Our target is the UPF0225 protein CRN84_19280. The site on it spans helices, strands and loops, and mixes aromatic and aliphatic side chains with charged ones.

Here is the target sequence: MSKPCPCGSLKNFTQCCYPLISQQAIASTPSALMRSRYSAYVTQDVEYLISTWHDDYRIANLAESVRLSFENTEWQSLTVIKEEPGNGINEGYVEFIAKYRDLKTDRHHVIHERSHFIKQDGRWYYTSGIKPQVGRNEQCPCGSMRKYKKCCGQD

We start from this 69-residue helical minibinder: QSFIEQFEKILKKPKNISSEQLNILFALIAHSPEEEKKEYFEKLEKFVEKRGLDYFKERLKEFYKRIFN

Here is the predicted structure of the unmutated complex.
């Protein structure tokens, strides 16, 4: 019996992110890559995270740095809000909300970002991300029905 | 190359950094030699301020308390 995919797609892991993380298939869209990279953080798959990060945007000694970044983080959820095209078919953006618990402080945190992706040689790569603009009194894009400032905008 | 030189190269190129990149920079600071941690942190703090990345300020304060307190 397959486990639910950590990425929140409501598919089984073996039919969603696992084929991508295990390199049996490649992500066909920025959203698929985003979901698989989140799942790789949950499963702590350093090789997948490095190989899907565009070389020009990587931090030196990346494998060790990425491994160290897993410490004290318990991922709780991912919500993919939307995917937007960039300048042509080889550029895209994915807006998401990820929630995690800091195991040292037992505090809960929210990451709300718009990630940038580029396609090169038939493969999508993550590059970077920015904080999206959401009005503080607008409904939170996570689907909670709360105002942003009282929900995901607190972080 | 030293951690400081690598750190500065990373911060020099992008106008922005993602939370994923910030977490990596925090991990680098946390695992750097004790005598270098404050200098690295101050460079990151200045980068965040210079680029107007105010939404990371609470993350910086929390990290500072964890590493230096």

Every structure and every effect on binding here is computed, not measured. Each design adds mutations to the best binder so far, which we call the baseline.

We begin with F3Y/I24K/Y55W. The binder's F3 grazes target N61, I24 rests against target W53 and I59, and Y55 lies along target K131. Predicted binding is far weaker, with no reliable placement of the binder. Putting lysine into a hydrophobic contact is a plausible cause, although the aromatic swaps may contribute.

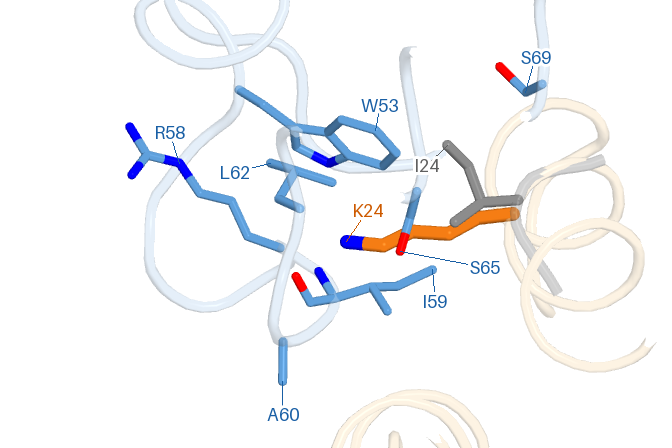
I24K is overlaid on the earlier pose near target W53, I59 and L62, with the old side chain gray, the new one orange and target residues blue. These views use one predicted model apiece and draw its polar contacts as dashes; the text goes by what most predictions agree on, which may be fewer bonds.

In N23L/E62D/K65E, the original N23 hardly reaches target S69, E62 hydrogen-bonds to target H109, and K65 has no lasting partner. This design is predicted to bind better and becomes the baseline. L23 meets target W75, both new acids form salt bridges with target R107, and D62 hydrogen-bonds to target T105 and H109. Hydrophobic packing and charge pairing may both help.

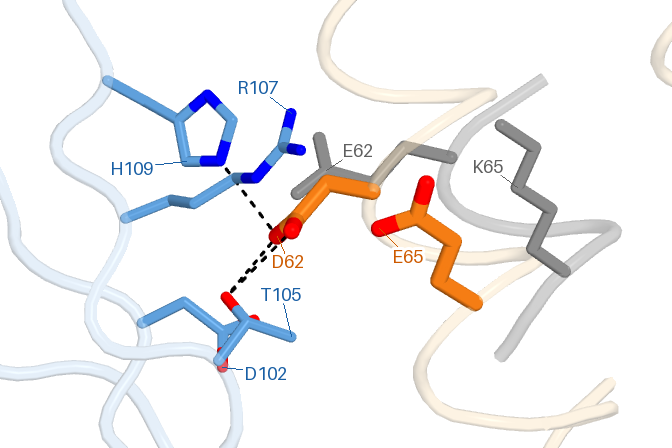
E62D and K65E appear with target D102, T105, R107 and H109.

I10M/A27T changes I10 in helix 1, which touches target I59, and A27 in helix 2, which sits against target L68 and S69. The result is a predicted loss. M10 keeps its partner, but T27 trades target S69 for S65, and the binder's Q6 loses its hydrogen bond to S65. Perhaps branched threonine crowds a spot suited to alanine.

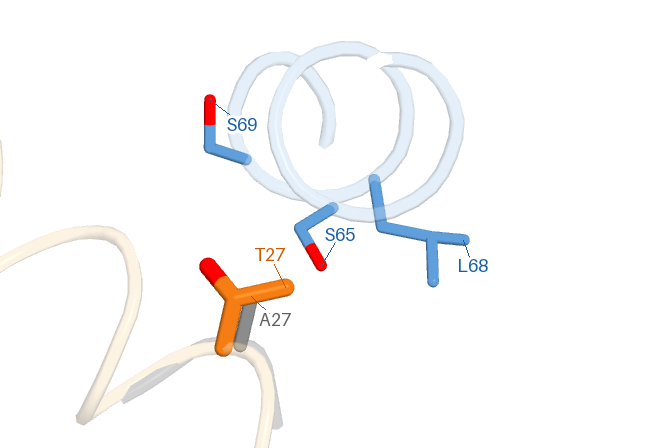
A27T is shown beside target S65, L68 and S69.

Now take S19Y/E20D/R66L. Early in helix 2, S19 touches target I111 and hydrogen-bonds to target E113. E20 forms a salt bridge with target R37 and hydrogen bonds with target Y41 and Y126, while R66, in helix 4, pairs with target D102. These mutations are predicted to impair binding. The binder shifts: Y19 reaches target Y41 and S69, D20 keeps the salt bridge but loses the Y126 hydrogen bond, and L66 lies against target E64 and L68. Added bulk, a shorter acid or the lost charge pair could each be responsible.

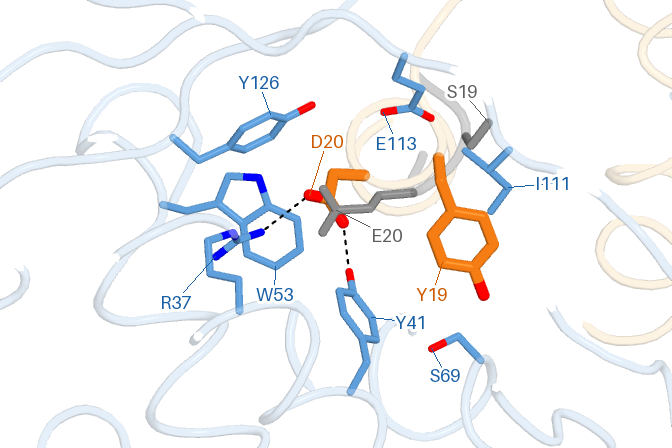
E20D and S19Y appear among target R37, Y41, E113 and Y126.

S19H/E20N replaces the same serine and glutamate, the partners of target E113 and R37. Here the predicted loss is large, and no dependable pose emerges. Neutral asparagine cannot form the salt bridge, and histidine may be too big for the serine's place.

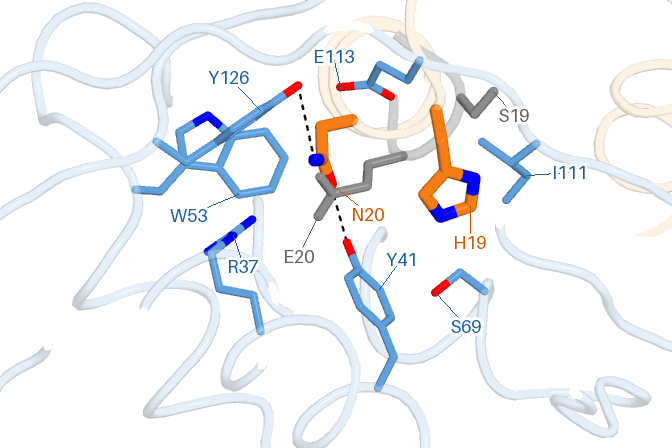
E20N and S19H are drawn with target R37, Y41, I111 and E113.

E20L/R59W alters that glutamate along with R59, which leans on target H109. The design is inferior by the score. L20 contacts target Y41 and W53, and W59 contacts target H109 and I111, while the binder's D62 lets go of target T105. Nonpolar contact apparently does not repay the missing polar bonds.

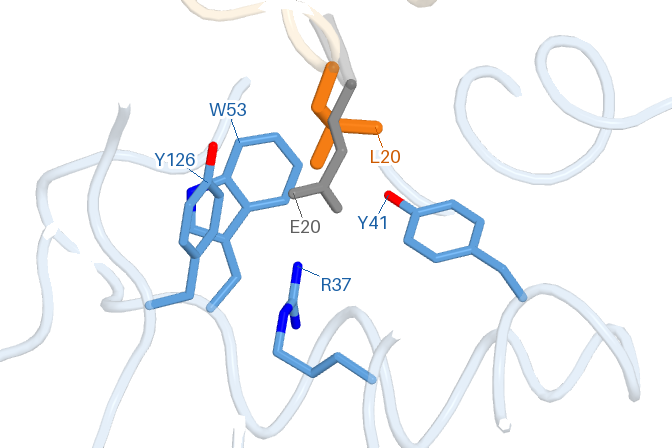
E20L is shown with target R37, Y41, W53 and Y126.

With E20I/Y55S, we replace the partners of target R37 and K131. Predicted binding is weaker, and the binder's position is uncertain. Losing both a salt bridge and a broad aromatic surface is a reasonable explanation.

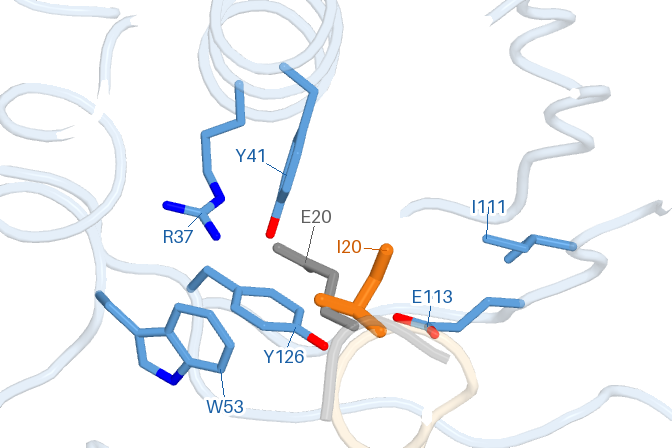
E20I appears near target R37, Y41, W53 and Y126.

Consider I24T/E58Q. In the baseline, I24 touches target W53, and E58 only skims target H109, Q154 and D155. This pair is predicted to bind worse. T24 contacts target I59 and L62 instead, Q58 brushes target R107, and the binder's Q6 and D62 lose hydrogen bonds, though its R59 gains one. Smaller, more polar threonine probably suits this hydrophobic patch less well.

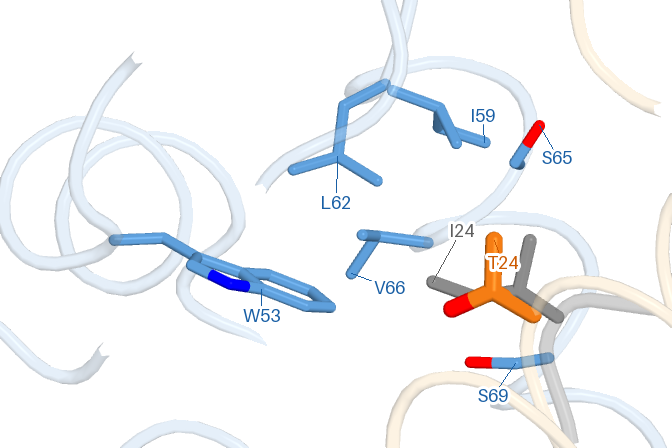
I24T is drawn among target W53, I59, L62 and V66.

S18K/L23S changes the loop residue S18, which hydrogen-bonds to target Y126 and nestles against target G129, and L23, the partner of target W75. Predicted binding is much weaker, with no trustworthy pose. Lysine may not fit so close to the target backbone, and serine would cover little of the tryptophan.

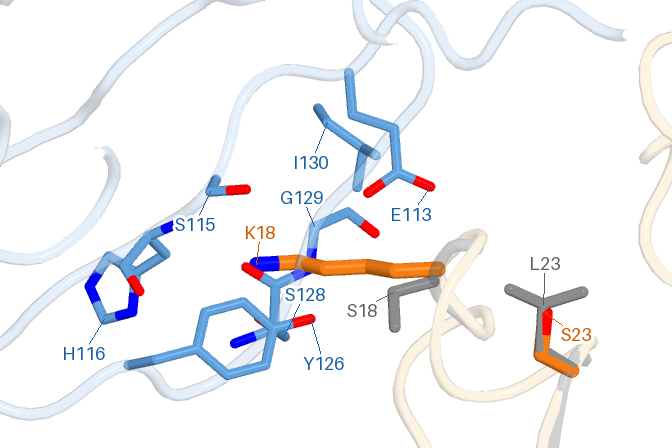
L23S and S18K are overlaid on the earlier pose, with target Y126, S128 and G129 drawn.

E58P is a single mutation in helix 4, at the glutamate that skims target H109, Q154 and D155. It brings a predicted gain, and we carry it forward. P58 settles against target D155, and the neighboring R59 now reaches target Y100. Proline usually strains a helix, but here it may adjust the local shape usefully, and it removes a negative charge near an aspartate.

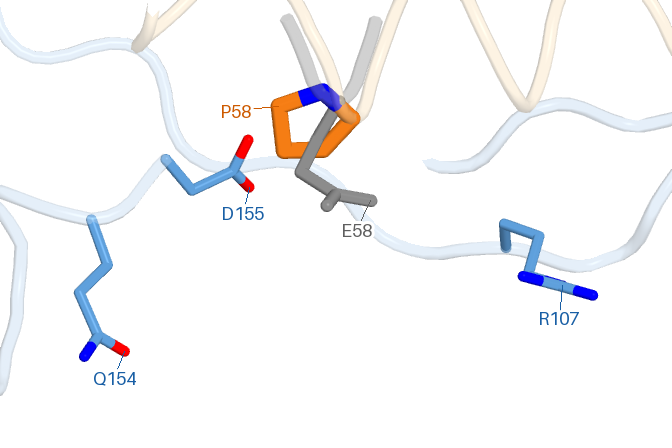
E58P appears with target R107, Q154 and D155.

In A27M/R59D, the old alanine faces target L68 and S69, and the old arginine lies on target Y100 and H109. The design is far inferior by the score and cannot be placed with confidence. Methionine may overfill the alanine's space, while aspartate shortens residue 59 and reverses its charge.

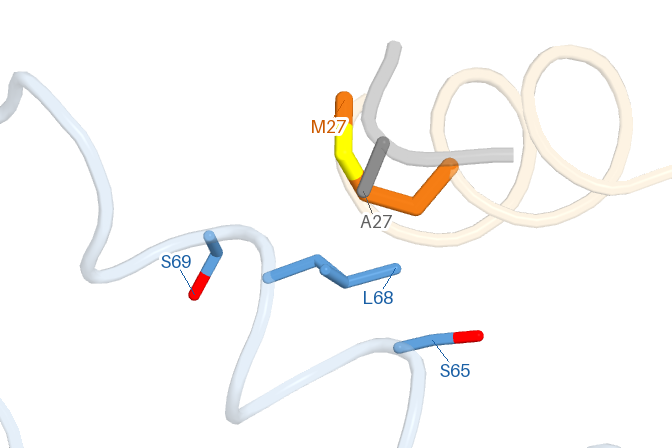
A27M is shown beside target S65, L68 and S69.

L23T/H31F replaces the leucine on target W75 and a histidine that touches target L68 and hydrogen-bonds to target E71. We see a predicted loss. T23 contacts target S69 instead, and F31 moves to target E64. Giving up the tryptophan contact or the hydrogen bond, which phenylalanine cannot make, likely outweighs some new packing elsewhere.

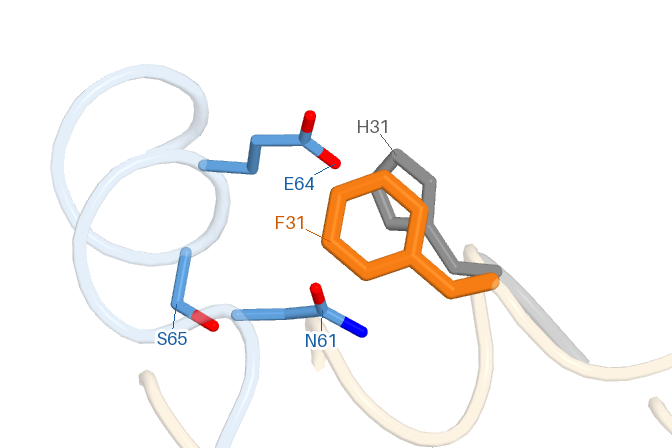
H31F appears near target N61, E64 and S65, with the old binder overlaid on the new pose.

F3Y/K9E takes us to helix 1, where F3 now grazes target L68 and K9 has no regular contact. It is predicted to improve binding and becomes the baseline. Y3 hydrogen-bonds to target E64 and rests on target L68, while E9 lies against target I59. The added hydroxyl plausibly anchors the ring, though either mutation could matter. F3Y was also in our first design, so a combination's result need not hold for each member.

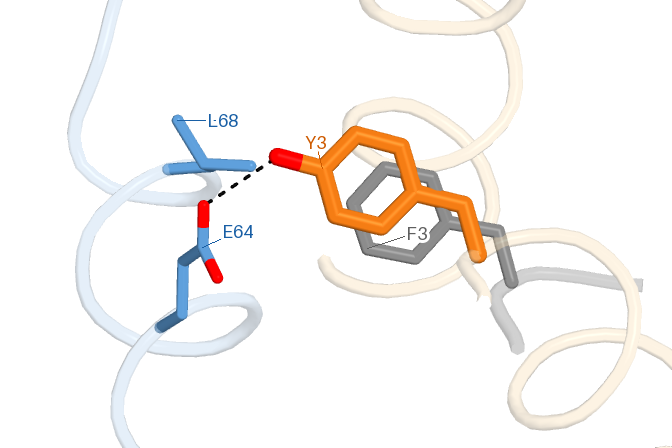
F3Y is drawn with target E64 and L68.

For K15E/Q21E, the loop residue K15 starts out just brushing target Y57, and Q21 sits on target W53. The design is superior by the score, so we keep both mutations. E21 stays on the tryptophan, and E15 has no stable partner. The binder's Q6, K13 and Y55 gain hydrogen bonds to the target backbone at N61, Y57 and H112, respectively, while E20 loses its bond to target Y126. The mutated residues' own contacts do not explain the gain.

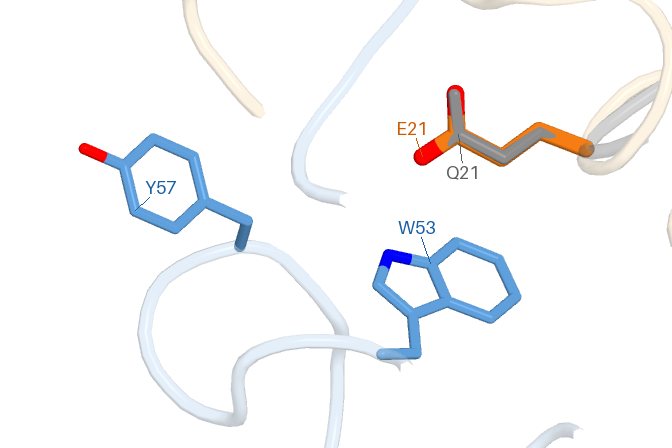
Q21E appears beside target W53 and Y57.

I4A/S19G trims I4, which has no persistent target contact, and S19, the partner of target I111 and E113. Predicted binding is weaker. G19 retains only the backbone hydrogen bond to target E113, and the binder's Y55 loses its bonds to target H112 and E113. The serine side chain may help organize this region, although the alanine's effect is not separated out.

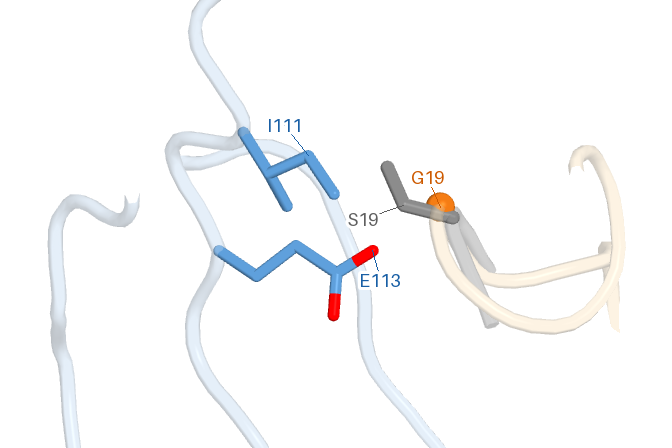
S19G is shown with target I111 and E113.

In K13R/F56R/D62E, the old K13 bonds to the backbone of target Y57, F56 scarcely meets target E113, and D62 hydrogen-bonds to target T105 and H109. The combination is predicted to bind worse. R13 adds a backbone bond to target D56, and R56 and E62 form salt bridges with target E113 and R107. However, E62 lacks the T105 bond, and the binder's Y55 loses its hold on target H112 and E113. R56 may be competing with that tyrosine, so new bonds can come at a cost.

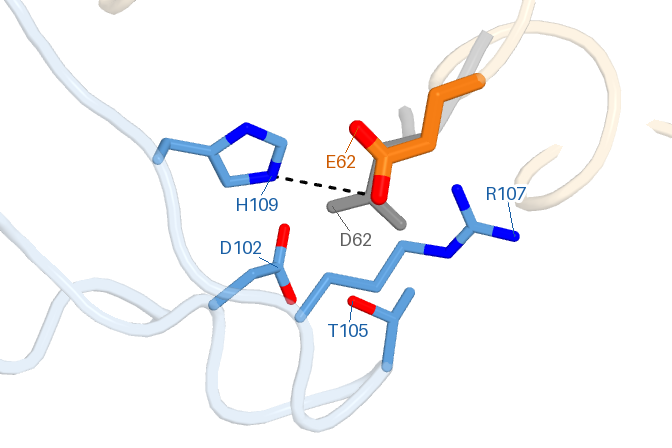
D62E appears among target D102, T105, R107 and H109.

The best design overall therefore carries F3Y/K9E/K15E/Q21E/N23L/E58P/E62D/K65E. Its modelled interface is confident, and its predicted binding is far stronger than at the start.

Here is its sequence: QSYIEQFEEILKKPENISSEELLILFALIAHSPEEEKKEYFEKLEKFVEKRGLDYFKPRLKDFYERIFN

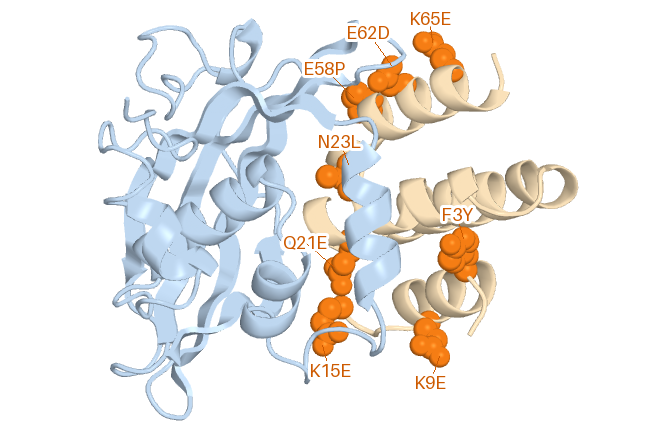
The whole final complex shows the target in pale blue and the binder in pale orange, with side chains that differ from the start as orange spheres.

So what does this target want? Bearing in mind that most mutations came in groups, the predictions favor small serines at binder positions 18 and 19, and glutamate at 20 facing target R37 and Y41. Along helix 2, they favor hydrophobic L23 and I24 against target W75 and W53, a small alanine at 27, and a hydrogen-bonding histidine at 31.

On either side, they favor binder Y3 for target E64, Y55 for target H112 and E113, P58 for target D155, R59 for target Y100 and H109, D62 for target T105 and H109, and R66 for target D102. Glutamates at binder positions 9, 15, 21 and 65 accompany predicted gains, with less certain roles. The predictions argue against replacing the binder's E20, adding bulk at 18, 19 or 27, stripping 19 to glycine, making 23 or 24 polar, and adding contacts that displace those of Y55.